# Fitting a minibinder to an acyl carrier protein

Acyl carrier protein from a Gammaproteobacteria bacterium poses a mixed chemical problem. The site is mostly helical, with oily and aromatic side chains among polar and charged ones, so a binder has to cover the former while accommodating the latter.

Target sequence: MSQQIEDYIVTHIAERRGIAEGEVDRQADMFENGYIDSLAVFNMILLLEERFGVRLTEQTLVDPSIYTVHGLAATIGRQIAGT

Starting minibinder, 84 residues: QEEEEDEEVFEKKIDKVIPKSKDEEEAEPVLTELVKEIVKNRGKYPPKAVLVLLKRLIDFIREIYGEPAASEFIELLKEALAAQ

Predicted starting complex, target first:
Amino acid sequence: MSQQIEDYIVTHIAERRGIAEGEVDRQADMFENGYIDSLAVFNMILLLEERFGVRLTEQTLVDPSIYTVHGLAATIGRQIAGT
Amino acid sequence: QEEEEDEEVFEKKIDKVIPKSKDEEEAEPVLTELVKEIVKNRGKYPPKAVLVLLKRLIDFIREIYGEPAASEFIELLKEALAAQ
């Protein structure tokens, strides 16, 4: 489940940045070196919430661990399992 | 600490624009202005702080003005992002 979500996120980032999916570092902080801006990440989170039927809380969003591709996918996977 | 102070300033700017009316149809022009301010100013603040504030704002709009108003704000935000 989280690998599927992770792949979905990678596709969106690669498309937005015009790069190959293999160039997306799944472990790097998405905001490092201006990789992706806050509104783009927020829009992606909204898309993920709609796609996977979850709603991330403010408490979740303050956790710095979610701002990697891997961390975001794992967080959404846990939310799905809890529903 | 200075990033936290910047976050607080950004939050206060957003709070000033938040609609005082509970009628969602009267709120639409204010929601459009909120989106413009967020898009204009997001680069001045830490990106994670902007993200948390957007979530707080959407949750506030939903709680006070209902789901249709929150959905309208979200759609306006998506349109502003697509225009970039």

The structures here are models, and every effect on binding is a prediction, not a measurement. All mutations are in the binder, and each trial builds on the running best.

## The aromatic patch

Q: In binder helix 3, Leu51 touches target Phe31, Val41, Phe42 and Tyr67, and Leu54 touches target Phe42. Does Leu51Phe + Leu54Val reduce affinity?

A: Yes, predicted affinity falls, and the pair is dropped. No reliable bound arrangement emerges. Phenylalanine may crowd the patch or valine may fall short of it, but the effects cannot be separated.

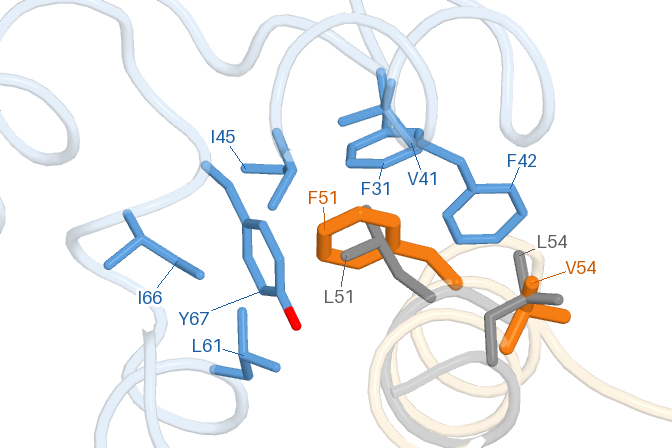
Leu51Phe + Leu54Val near target Phe31, Phe42 and Tyr67, with old side chains gray, new ones orange and target residues blue. Throughout, dashed lines are the polar contacts of just the one model drawn; some don't hold up in repeat predictions, and the text doesn't count them.

Q: Leu77, in helix 4, rests against target Phe42. Does Leu77Met push affinity up or down?

A: Neither, the prediction suggests, so leucine stays. Methionine lies against target Leu39 instead, apparently trading one hydrophobic contact for a comparable one.

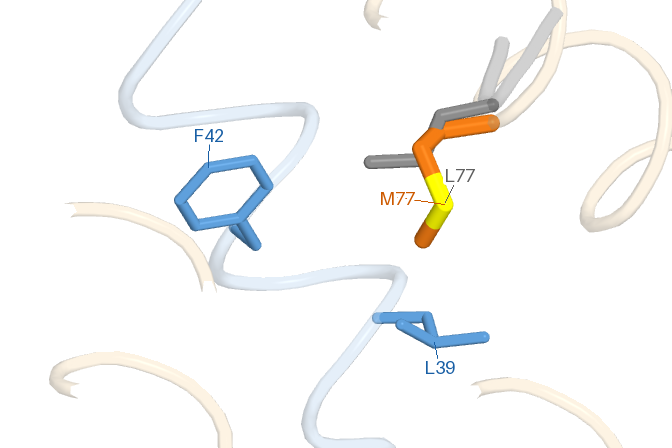
Leu77Met with target Leu39 and Phe42.

Q: Would Leu51Val alone, replacing the leucine that meets target Phe31, Val41, Phe42 and Tyr67, bind weaker or stronger?

A: Much stronger, by prediction, and it becomes the running best. Valine touches target Ser38 and Tyr67, while binder Leu77 gains target Leu39. Although valine has fewer partners, its compactness may let the helices settle more comfortably.

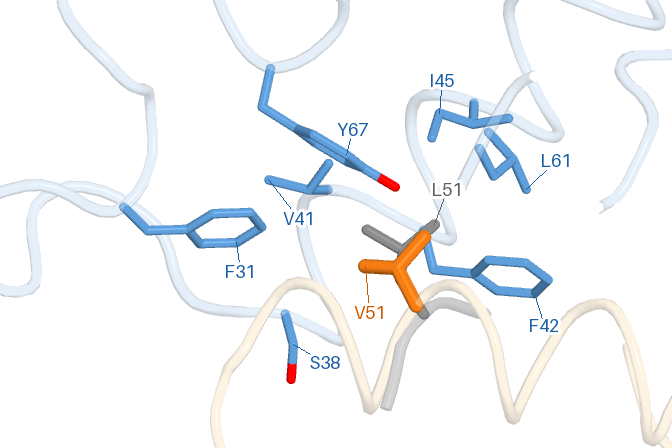
Leu51Val among target Phe31, Ser38, Phe42 and Tyr67.

## Around the rim

Q: Arg42, in helix 2, forms a salt bridge with target Asp37 and touches target Leu39. Lys78, in helix 4, only grazes target Asn43. How does Arg42Ala + Lys78Gln stack up against the running best?

A: Ahead in predicted binding, and both carry forward. Alanine keeps Leu39 without the salt bridge, and glutamine hydrogen-bonds to Asn43. Binder Ile74, Leu77 and Leu81 lose contacts with target Leu46, Leu39 and Arg16, respectively. The amide pairing may outweigh these losses, but neither mutation can claim sole credit.

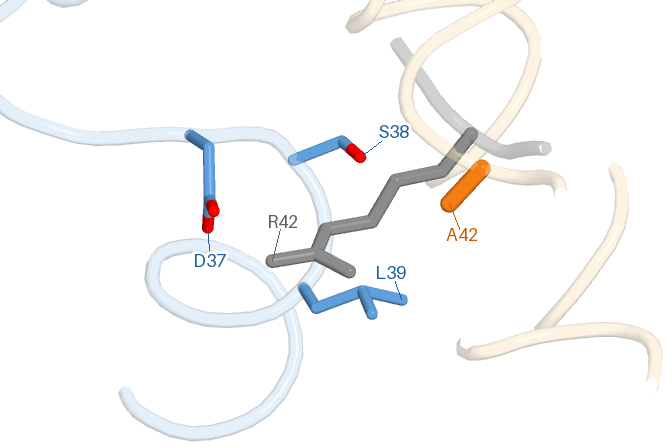
Arg42Ala beside target Asp37, Ser38 and Leu39.

Q: Arg56, in helix 3, lies along target Glu58 and forms a salt bridge with it. Does Arg56Lys improve binding?

A: No, modelled binding is on a par, and arginine remains. Lysine keeps both interactions, though binder Val52 loses touch with Glu58. Either positive side chain seems adequate.

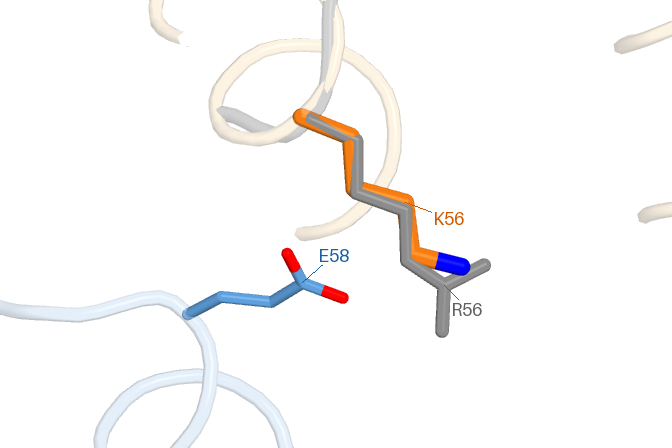
Arg56Lys opposite target Glu58.

Q: Ile38, in helix 2, just brushes target Leu39. Does Ile38Val reduce affinity?

A: No, predicted affinity holds steady, and the mutation is not kept. Valine is similarly distant, so trimming a carbon probably matters little. Binder Ile74 regains target Leu46 without evident benefit.

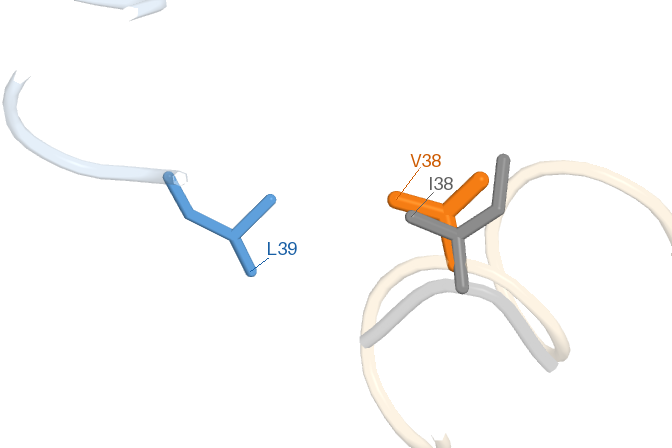
Ile38Val near target Leu39.

Q: Leu81, in helix 4, contacts target Leu39 and Asn43. Which way does Leu81Ile move affinity?

A: Up, in the prediction, making this the running best. Isoleucine keeps only Leu39, while binder Gln78 now also reaches target Leu46. With size and hydrophobicity essentially unchanged, the different branching probably improves the local fit.

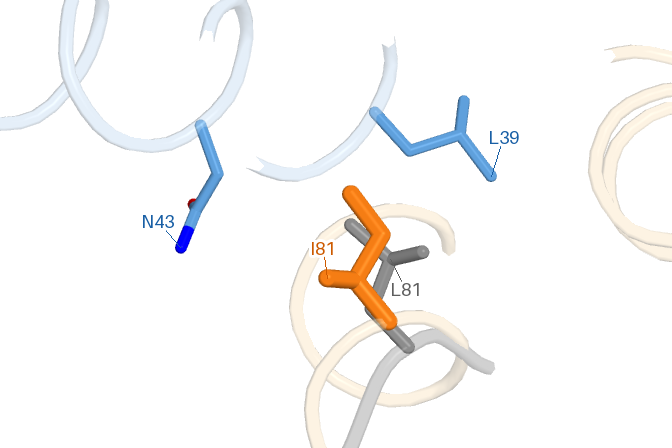
Leu81Ile with target Leu39 and Asn43.

Q: Ile74, in helix 4, now sits at the very edge of contact with target Leu46. Would Ile74Lys bind weaker or stronger?

A: Probably neither: the computed result is roughly equal, and isoleucine stays. Lysine does lie against Leu46, perhaps using its hydrocarbon stem while its charge remains in water.

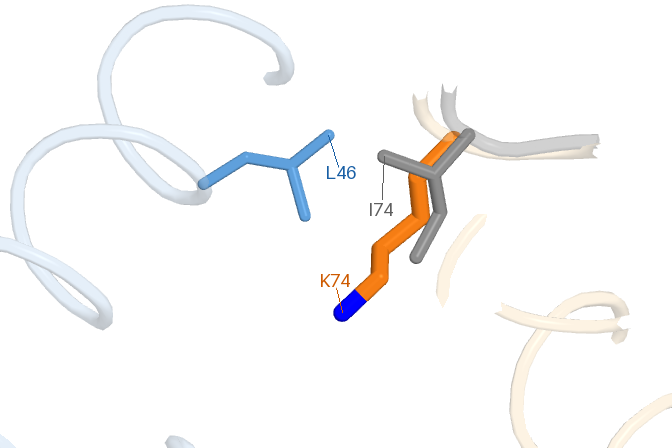
Ile74Lys beside target Leu46.

Q: Pro47, in helix 3, sits against target Phe31 and Ser38. How does Pro47His compare with the running best?

A: Roughly level in predicted binding, so proline is retained. Histidine keeps both partners, reaches target Asp37 and hydrogen-bonds to the Ser38 backbone. These additions may only repay the cost of shedding water and losing proline's rigidity.

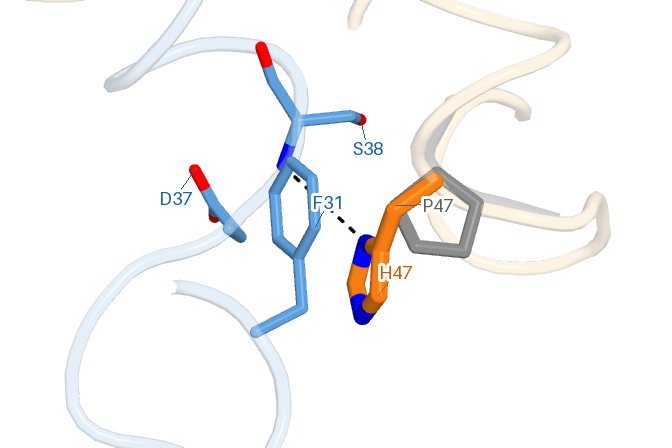
Pro47His near target Phe31, Asp37 and Ser38.

## Facing target Leu39 and Phe42

Q: Leu54, in helix 3, leans on target Phe42. Does Leu54Glu improve binding?

A: No, predicted binding declines sharply, and leucine stays. Glutamate still touches Phe42, but probably pays heavily for moving its charge out of water and against a nonpolar ring.

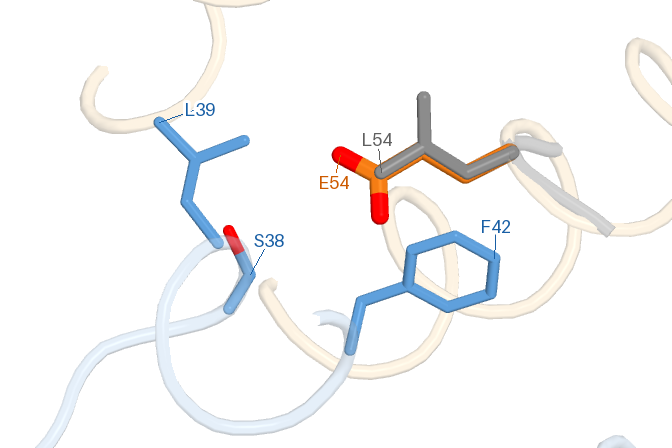
Leu54Glu with target Ser38, Leu39 and Phe42.

Q: Ala42, in helix 2, touches target Leu39. Does Ala42Ile reduce affinity?

A: Yes, modelled affinity drops steeply, so alanine remains. Isoleucine keeps Leu39, but binder Gln78 loses target Leu46. Since the longer arginine fits here in the starting design, the trouble may be branching next to the backbone, which could shift the helices.

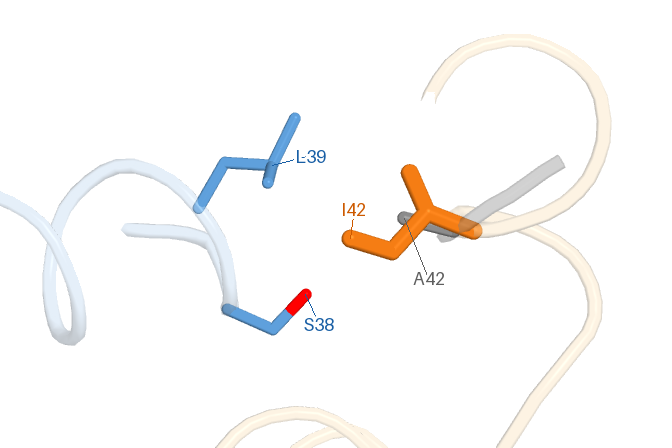
Ala42Ile beside target Ser38 and Leu39.

Q: Lys55, in helix 3, hydrogen-bonds to the backbone of target Leu56 and touches target Thr57, Glu58 and Leu61, close to the like-charged target Arg55. Binder Leu77 contacts target Phe42. Does Lys55Leu + Leu77Asp send affinity up or down?

A: Far down, by prediction, and neither is kept. The new leucine meets target Phe42, Ile45, Leu46 and Leu61 but cannot make the hydrogen bond, and aspartate puts a charge against Phe42. Binder Val51, Ile58 and Arg62 gain contacts, while Gln78 loses its hold on target Asn43 and Leu46. Lost hydrogen bonds and a poorly solvated charge are both plausible causes, and neither mutation is isolated.

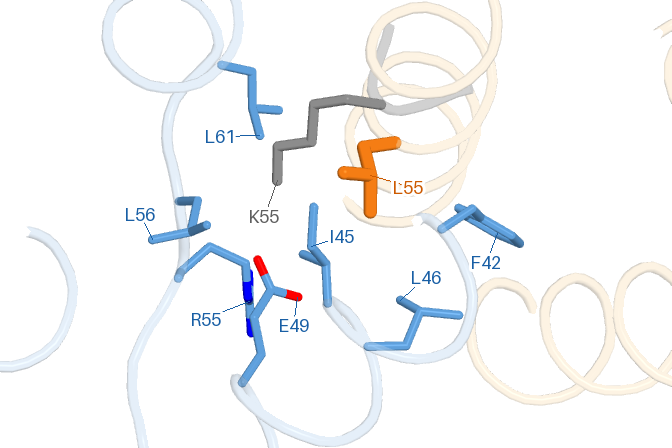
Lys55Leu among target Phe42, Ile45, Leu46, Leu56 and Leu61.

## Along binder helices 3 and 4

Q: Arg56 pairs with target Glu58, and Ile74 skims target Leu46. Would Arg56Lys + Ile74Lys bind weaker or stronger?

A: Predicted binding is about equal, and the running best stands. Lys56 preserves the salt bridge, Lys74 reaches Leu46, and binder Ile81 picks up target Asn43. As when tried separately, both lysines seem tolerated without adding anything.

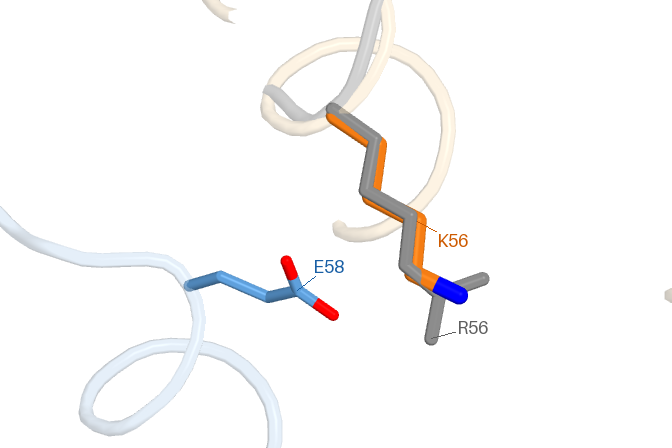
Arg56Lys next to target Glu58.

Q: Val50 touches target Ser38, and Val51 touches target Ser38 and Tyr67. How does Val50His + Val51Tyr measure up?

A: Far behind in the prediction, and both valines stay. The model finds no trustworthy placement for the binder. Crowding would fit the earlier results at position 51, but both aromatic substitutions there come with a second mutation, so this remains an inference.

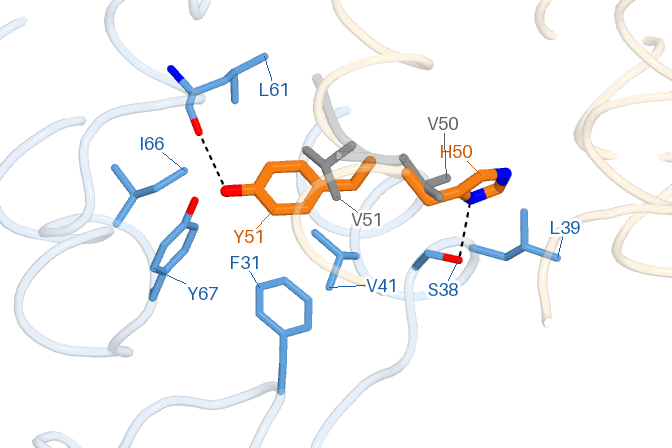
Val50His + Val51Tyr near target Phe31, Ser38, Val41 and Tyr67.

Q: Does Leu54Tyr, another replacement for the leucine against target Phe42, improve binding?

A: No, computed binding is much weaker, and leucine remains. Tyrosine touches target Leu39 as well as Phe42, while target Leu46 exchanges binder Gln78 for Ile74. Together with the glutamate result, this suggests a spot suited to a nonpolar side chain of leucine's dimensions.

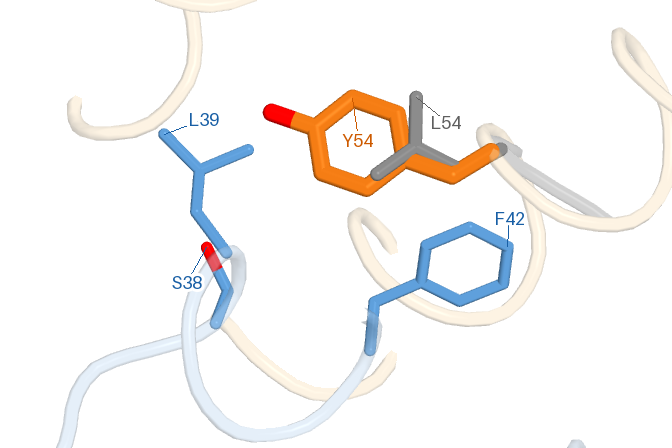
Leu54Tyr among target Ser38, Leu39 and Phe42.

Q: Gln78 hydrogen-bonds to target Asn43 and rests on target Leu46. Does Gln78Phe reduce affinity?

A: Yes, predicted affinity decreases, so glutamine stays. Phenylalanine touches both residues, and binder Ile74 gains Leu46, but the hydrogen bond disappears. Covering the Asn43 amide without offering it a partner is the likely cost.

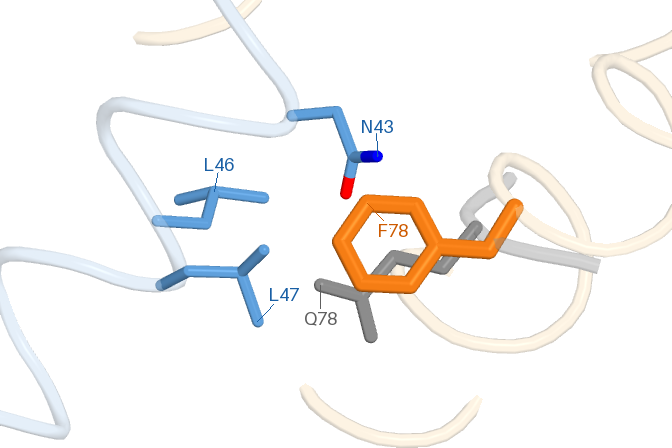
Gln78Phe with target Asn43, Leu46 and Leu47.

## What this target wants

The best design carries Arg42Ala + Leu51Val + Lys78Gln + Leu81Ile. Its interface is modelled with confidence, and it is predicted to bind far better than the start.

Final sequence: QEEEEDEEVFEKKIDKVIPKSKDEEEAEPVLTELVKEIVKNAGKYPPKAVVVLLKRLIDFIREIYGEPAASEFIELLQEAIAAQ

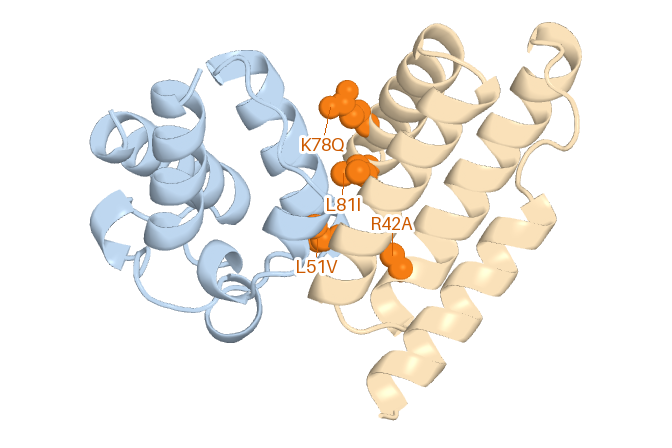
The final complex, with the target pale blue, the binder pale orange and side chains that differ from the start as orange spheres.

The predictions favor a closely fitted aliphatic center. Binder position 51 does best with compact valine against target Ser38 and Tyr67. Leu54 covers target Phe42 alongside binder Ile58 and Leu77, the last replaceable by methionine. Against target Leu39, the preferred design has small alanine at 42 and isoleucine at 81.

Around that center, the models favor matched polar partners: binder Gln78 for target Asn43, and arginine or lysine at 56 for target Glu58. The design also retains binder Lys55 bonded to the target Leu56 backbone and binder Lys48 paired with target Asp29, though neither is tested alone. Binder positions 38, 47 and 74 tolerate the substitutions tried.

The predictions argue against glutamate or tyrosine at 54, isoleucine at 42 and phenylalanine at 78. Paired mutations also suggest caution with rings at 50 and 51, valine at 54, leucine at 55 and aspartate at 77. On this surface, suitable shape and polarity appear to matter more than extra contacts.